Biochemist: The target is a plasmid stabilization protein from Bacteroidota: MSFVVKWTTEAKFTLNQNLDYLSKEWDVLTINNFLDRIDEVVNSIQQNPKLYPVYRKSDQVYKCVINKHITLFYRVSKSANRIDLITFWNTHQDPESLKI

The starting binder is a nanobody, numbered sequentially along its chain: EVQLLESGGGLVQPGGSLRLSCAASGVISRLSLMSWVRQAPGKGPEWVSGIIVISDYTYYADSVQGRFTISRDNSKNTLYLQMNSLRAEDTAVYYCARTRVYIGDGKGRVAGILSRGQGTLVTVSS

Structure prediction before any mutation:
Amino acid sequence: MSFVVKWTTEAKFTLNQNLDYLSKEWDVLTINNFLDRIDEVVNSIQQNPKLYPVYRKSDQVYKCVINKHITLFYRVSKSANRIDLITFWNTHQDPESLKI
Amino acid sequence: EVQLLESGGGLVQPGGSLRLSCAASGVISRLSLMSWVRQAPGKGPEWVSGIIVISDYTYYADSVQGRFTISRDNSKNTLYLQMNSLRAEDTAVYYCARTRVYIGDGKGRVAGILSRGQGTLVTVSS
């Protein structure tokens, strides 16, 4: 049985911020590849939530590099059979502003 | 499999308004770009507006910016296009489509239509 994926408000907001960034810097093909990659990652973690490296073991936060600029942070709640997408982090941001 | 059915087209005078609806049946991916695409007689398809399903982020072609509003009602699985200040050049068959193309400069190129309906005709004429 696949895990249920929850898109948090922060994940939706940062997705839109990154789409704005990409639309100014990159062409349509790159934007489509970004969306395809996210779709692929979400499907993969539903099948295998611990596929990607752990970021913080104490509360089961994992990280997946989407591309050279953007990393997805997500949390696995095995008891709830749920994956929370937390944020699409852009590496141009100050690392100390990451709030998970 | 997603089935799309457009409605709300008709004859309207210049300056008038219409609201198009697109009823969807089936499961739509959360990362889908849902779009309105139009095709005028003798012309190729032109992307009009789009919305990303999961975030409700909206996009518009320059030719309709400020006049058209795309929206979605998740509870009814329905996409809308509110068209105001209509002009003769807006005359076309309007399609609801699931697409992969986004063009941030507003020039409205269409590629990668994944599914679409049969269309609804909008005629703007005196």

Structural biologist: All structures and binding outcomes here are computed predictions, not measurements.

Biochemist: If you tried Ile54Asn in the binder's CDR2 loop and Tyr102Asn in CDR3, what would you anticipate?

Structural biologist: The starting design, our parent, has no reliable placement on the target, so its contacts are unknown. I'd anticipate a decline. The variant cannot be placed either, so contacts don't explain the cost of these smaller, polar side chains.

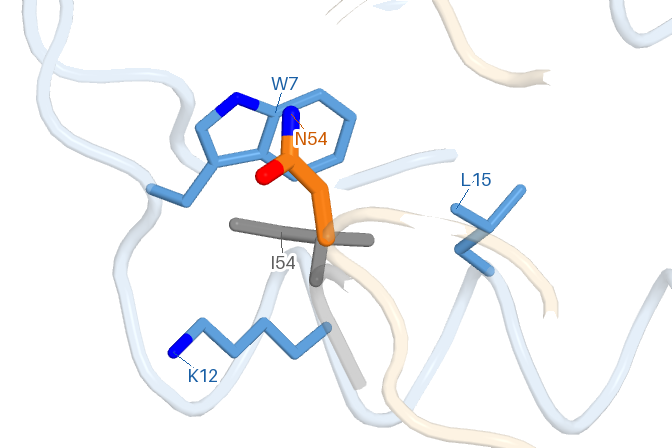
Binder Ile54Asn with target Trp7, Lys12 and Leu15, showing the old side chain in gray, the new one in orange and target residues in blue. Throughout, dashed lines are the polar contacts of just the one model drawn; the text counts only contacts that most of the models share.

Biochemist: Will Tyr57Arg in CDR2 and Gly108His in CDR3 let the binder engage more strongly?

Structural biologist: No, less strongly by prediction, so the parent stays. One substitution trades an aromatic ring for a positive charge and the other removes a flexible glycine, but the pose remains too uncertain to blame either.

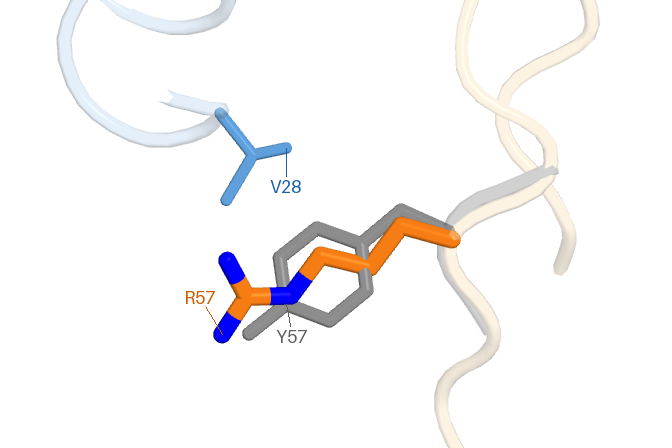
Binder Tyr57Arg with target Val28, the parent superimposed on the variant's pose.

Biochemist: I'm planning to introduce Tyr57Val and Tyr102Arg. What happens to binding?

Structural biologist: Predicted binding decreases, and neither is kept. Losing both aromatic rings might remove packing surface, though there is no dependable complex to confirm that.

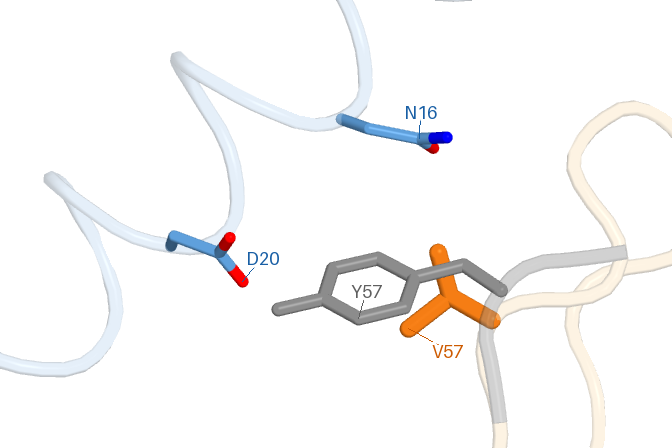
Binder Tyr57Val with target Asn16 and Asp20.

Biochemist: Does Ser55Glu in CDR2, with Arg100Gln in CDR3, help or hurt?

Structural biologist: It hurts in the model, so the pair is dropped. Both make the binder more negative, but with the pose unresolved I can't say whether charge is responsible.

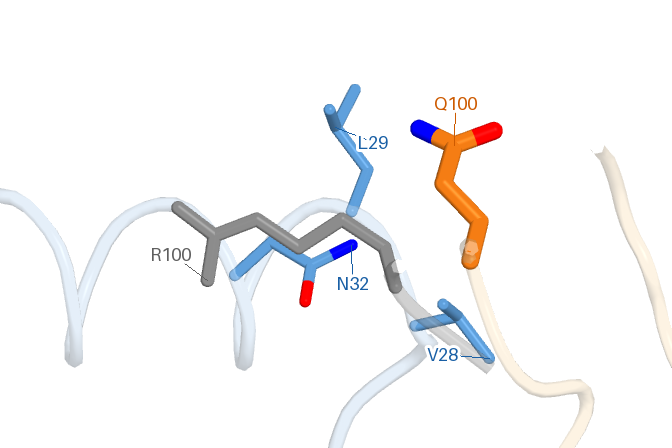
Binder Arg100Gln with target Val28, Leu29 and Asn32, the parent superimposed on the variant's pose.

Biochemist: What would you anticipate from Tyr57His with Arg100Tyr?

Structural biologist: A predicted decline, leaving the parent in place. CDR2 gets a smaller ring and CDR3 exchanges a charge for an aromatic group, without settling how the binder sits.

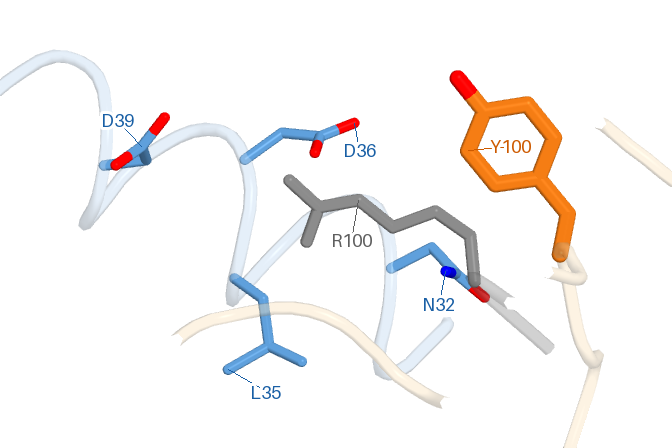
Binder Arg100Tyr with target Asn32, Leu35, Asp36 and Asp39.

Biochemist: Will Arg100Phe and Ile103Tyr, both in CDR3, strengthen engagement?

Structural biologist: No, it is expected to weaken, so we keep the starting design. The added aromatic bulk yields no trustworthy pose from which to read a cause.

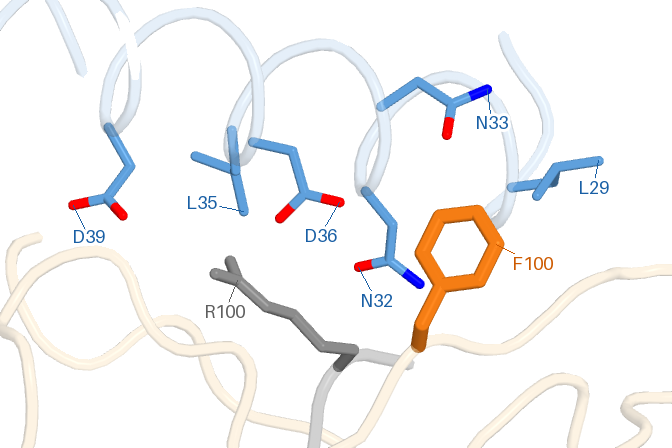
Binder Arg100Phe with target residues including Asn32, Leu35, Asp36 and Asp39.

Biochemist: Suppose I introduce Arg30Pro in CDR1 and Ser55Val in CDR2. What happens?

Structural biologist: Predicted binding stays about the same, and the parent is retained. This variant does have a defined pose. Its Val55 rests against target Lys12, Leu15 and Asn16, on a helix, while Pro30 makes no consistent contact. Valine seems tolerated there, but the pair offers no clear gain.

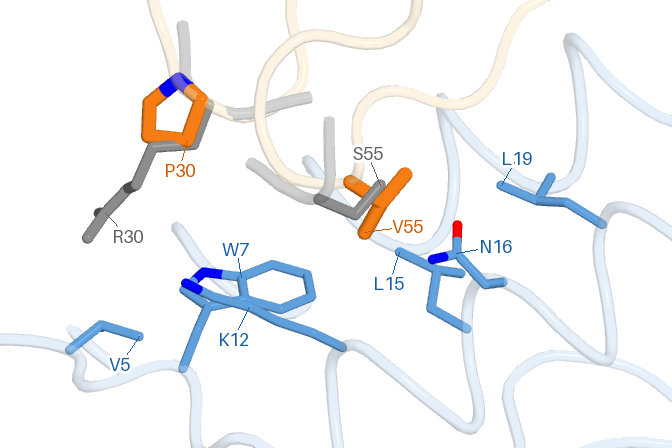
Binder Ser55Val and Arg30Pro with target residues including Trp7, Lys12, Leu15 and Asn16.

Biochemist: Do Tyr102Ala and Ile103Lys in CDR3 help or hurt?

Structural biologist: They help greatly in the prediction, and this becomes the parent. Binder Lys103 lies against target Val28, which Ala102 only grazes. Lysine's long hydrocarbon stem can cover a nonpolar side chain while its charge stays exposed, and removing the tyrosine may give the loop room. Either substitution could account for the gain.

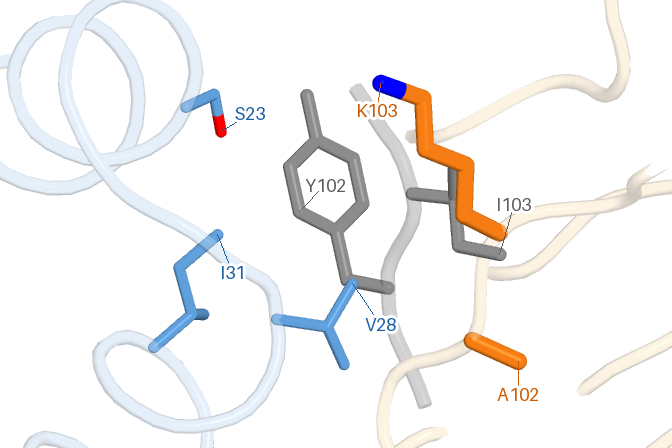
Binder Ile103Lys and Tyr102Ala with target Ser23, Val28 and Ile31.

Biochemist: On that parent, what would you anticipate from Arg30Pro with Ile54Val?

Structural biologist: Binder Arg30 brushes target Val5 and Trp7, and Ile54 leans on that same Trp7, a strand residue. I'd anticipate an improvement, and both substitutions carry forward. Val54 still packs against Trp7, while Pro30 just reaches it. Proline may stiffen CDR1, or valine may fit the ring better. Pro30 brought no net gain alongside Val55, so I can't assume it is responsible here.

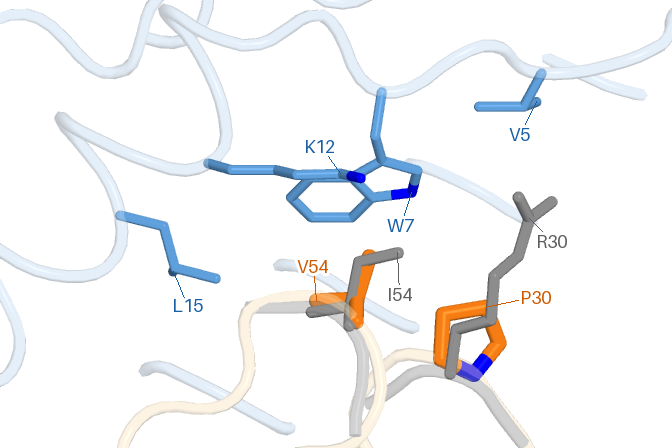
Binder Ile54Val and Arg30Pro with target Val5, Trp7, Lys12 and Leu15.

Biochemist: Will Tyr57Ser, with Val101Pro in CDR3, let the binder engage more strongly?

Structural biologist: Binder Tyr57 covers target Asn16, Leu19 and Asp20, hydrogen bonding to Asp20's side chain and backbone. Val101 meets target Ile31 and Asn32, and its backbone hydrogen bonds to Asn32. The prediction is no, far less strongly, so the parent stands. The variant loses any reliable pose. Serine cannot cover the area a ring does, and proline lacks the backbone NH that the Asn32 bond may need.

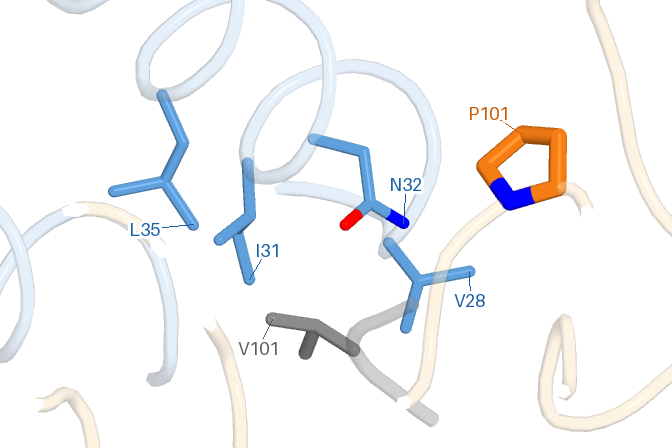
Binder Val101Pro with target Val28, Ile31, Asn32 and Leu35, the variant superimposed on the parent's pose.

Biochemist: I'm planning Leu31Met in CDR1 with Val101Tyr. What happens to binding?

Structural biologist: Binder Leu31 sits against target Trp7, Ile38 and Asp39, and Val101 against target Ile31 and Asn32. Predicted binding increases, giving a new parent. Met31 keeps leucine's partners and adds target Leu35. Tyr101 packs against target Val28 and Ile31, preserving the backbone bond to Asn32. Both longer side chains plausibly cover more of this hydrophobic helix face, though their contributions aren't separable.

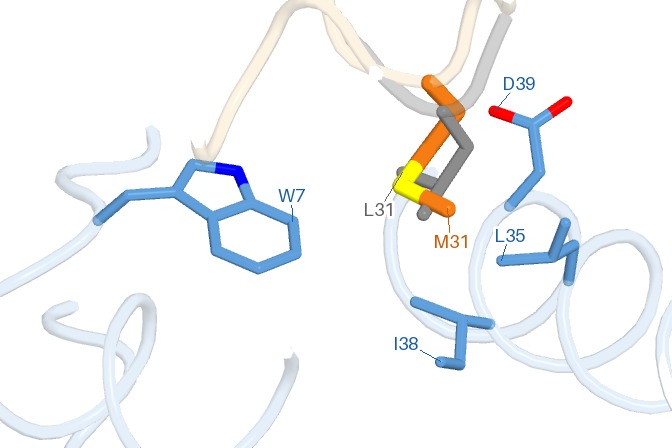
Binder Leu31Met with target Trp7, Leu35, Ile38 and Asp39.

Biochemist: Do Ile52Val and Tyr57Trp in CDR2 help or hurt?

Structural biologist: Binder Ile52 bridges target Leu19 and Leu35, while Tyr57 lies over target Asn16, Leu19 and Asp20. They do neither in the model, so the parent stays. Trp57 retains those contacts and a hydrogen bond to Asp20, and reaches target Ser23. The shorter Val52 loses Leu35 and only skims Leu19, and binder Lys103 loses a hydrogen bond to the backbone of target Trp26. Gains and losses may cancel.

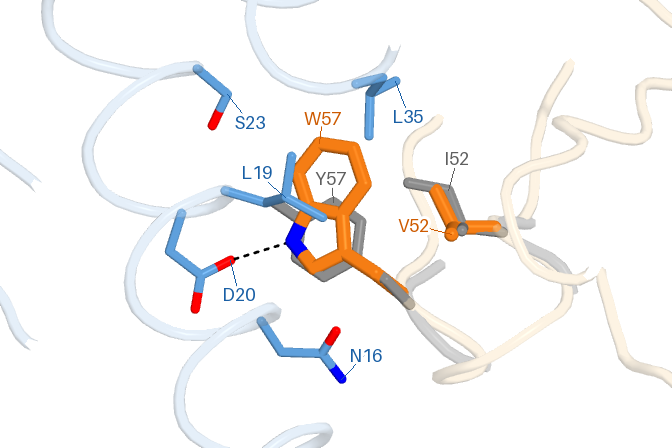
Binder Tyr57Trp and Ile52Val with target Asn16, Leu19, Asp20, Ser23 and Leu35.

Biochemist: If you tried Met31Leu with Tyr101Ile, what would you expect?

Structural biologist: Binder Met31 touches target Trp7, Leu35, Ile38 and Asp39, and Tyr101 packs against target Val28 and Ile31. I'd expect a decline, so neither is adopted. Leu31 gives up Leu35. Yet Ile101 keeps tyrosine's contacts and adds packing with target Asn32 and Leu35. Binder Ser29 also gains a hydrogen bond to target Asp39, as does Tyr57 to the backbone of target Asp20. Methionine's reach may matter, but the contacts alone don't explain this round.

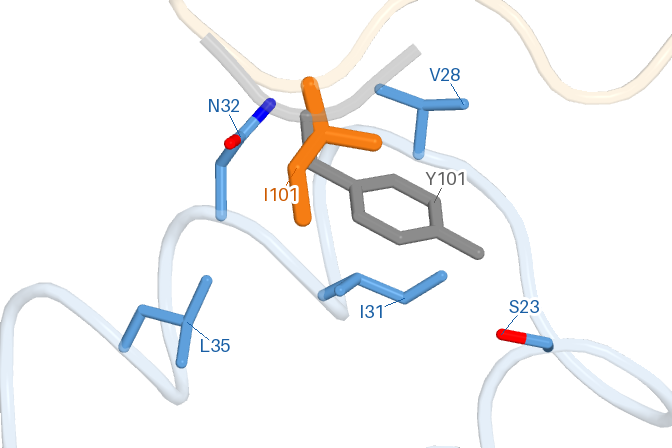
Binder Tyr101Ile with target Ser23, Val28, Ile31, Asn32 and Leu35.

Biochemist: Will Tyr57Thr and Tyr101Pro make engagement stronger?

Structural biologist: Besides their packing, binder Tyr57 hydrogen bonds to target Asp20, and Tyr101's backbone to target Asn32. No, predicted engagement is much weaker, and the pair is discarded. The binder can no longer be placed with confidence. As with serine and proline at these positions, it probably loses support in CDR2 and CDR3 at once.

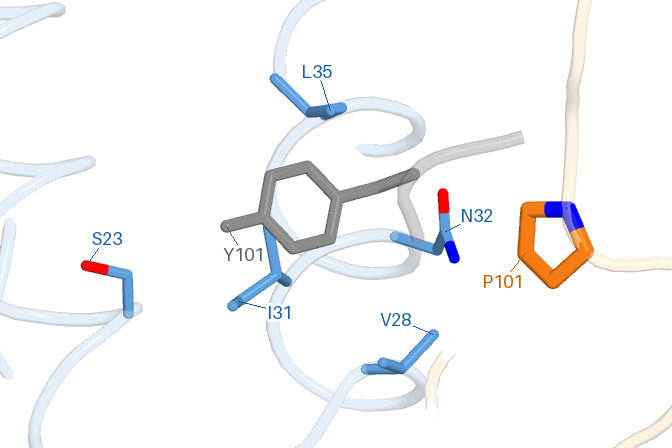
Binder Tyr101Pro with target residues including Val28, Ile31 and Asn32, the variant superimposed on the parent's pose.

Biochemist: What happens if I introduce Met31Leu with Gly104Val in CDR3?

Structural biologist: Binder Met31 spans target Trp7, Leu35, Ile38 and Asp39, whereas Gly104 has no lasting partner on the target. Computed binding decreases, so the parent remains. Leu31 again misses Leu35. Val104 stays clear of the target, but neighbouring Lys103 loses its bond to the backbone of target Trp26. Valine may restrict a loop shape that glycine allows, though Leu31 could also explain the decline.

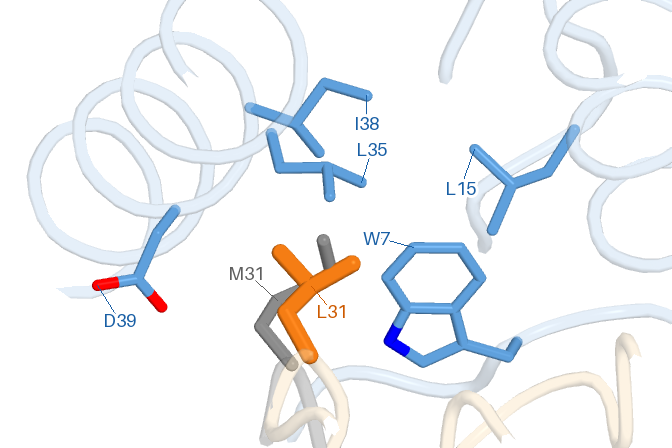
Binder Met31Leu with target Trp7, Leu15, Leu35, Ile38 and Asp39.

Biochemist: Does Arg100Lys with Tyr101Pro help or hurt?

Structural biologist: Binder Arg100 rests on target Asn32 and forms a salt bridge with Asp36. Tyr101 engages target Val28, Ile31 and Asn32. The pair hurts badly in the prediction and is not kept. The binder shifts, leaving Lys100 in faint contact with target Asp39, and Pro101 with Asn32 and Asp36. Binder Ile52 loses target Leu19, and Lys103 loses its bond to target Trp26. Proline at 101 is a likely cause, since every round containing it falls sharply, but it never appears alone.

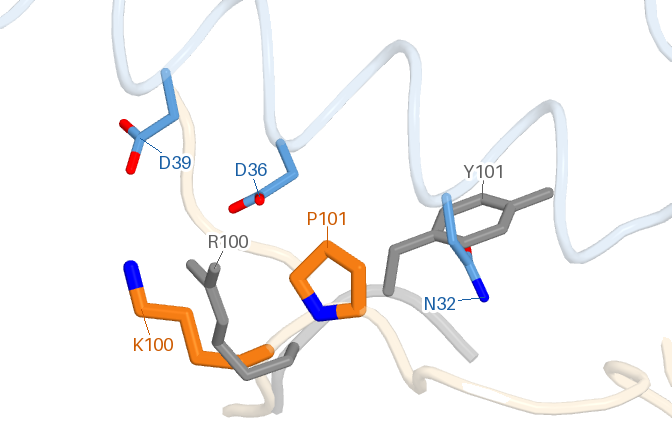
Binder Tyr101Pro and Arg100Lys with target Asn32, Asp36 and Asp39, the parent superimposed on the variant's pose.

Biochemist: Which design ranks best overall?

Structural biologist: The one carrying Arg30Pro, Leu31Met, Ile54Val, Val101Tyr, Tyr102Ala and Ile103Lys. It has a confidently modelled interface and is predicted to bind far better than the start: EVQLLESGGGLVQPGGSLRLSCAASGVISPMSLMSWVRQAPGKGPEWVSGIIVVSDYTYYADSVQGRFTISRDNSKNTLYLQMNSLRAEDTAVYYCARTRYAKGDGKGRVAGILSRGQGTLVTVSS

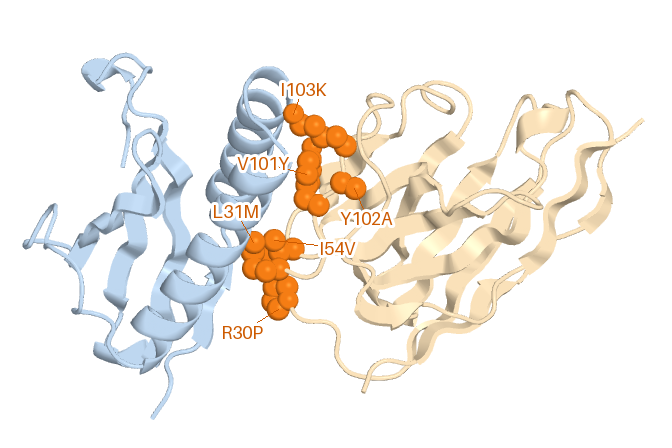
The whole final complex, with the target pale blue, the binder pale orange and side chains that differ from the start as orange spheres.

Biochemist: What does this target want from a binder?

Structural biologist: The substitutions all come in pairs, so preferences at single positions are inferences. The predictions favor nonpolar coverage of the target's helices and Trp7. That means a long, flexible methionine at binder position 31, reaching target Trp7, Leu35 and Ile38, isoleucine at 52 across target Leu19 and Leu35, and a compact valine at 54 against Trp7. Binder position 57 suits a large aromatic that can hydrogen bond to target Asp20, either tyrosine or apparently tryptophan. Tyrosine at 101 covers target Val28 and Ile31 while its backbone bonds to Asn32.

Polar contacts surround that patch. Binder Ser55 hydrogen bonds to target Asn16, and Arg100 pairs with target Asp36. Binder Lys103, flanked by small Ala102 and Gly104, lies on target Val28 and bonds to the backbones of Ser23 and Trp26.

The predictions favor keeping Arg100 and Gly104, and avoiding leucine at 31, small side chains at 57 and, above all, proline at 101.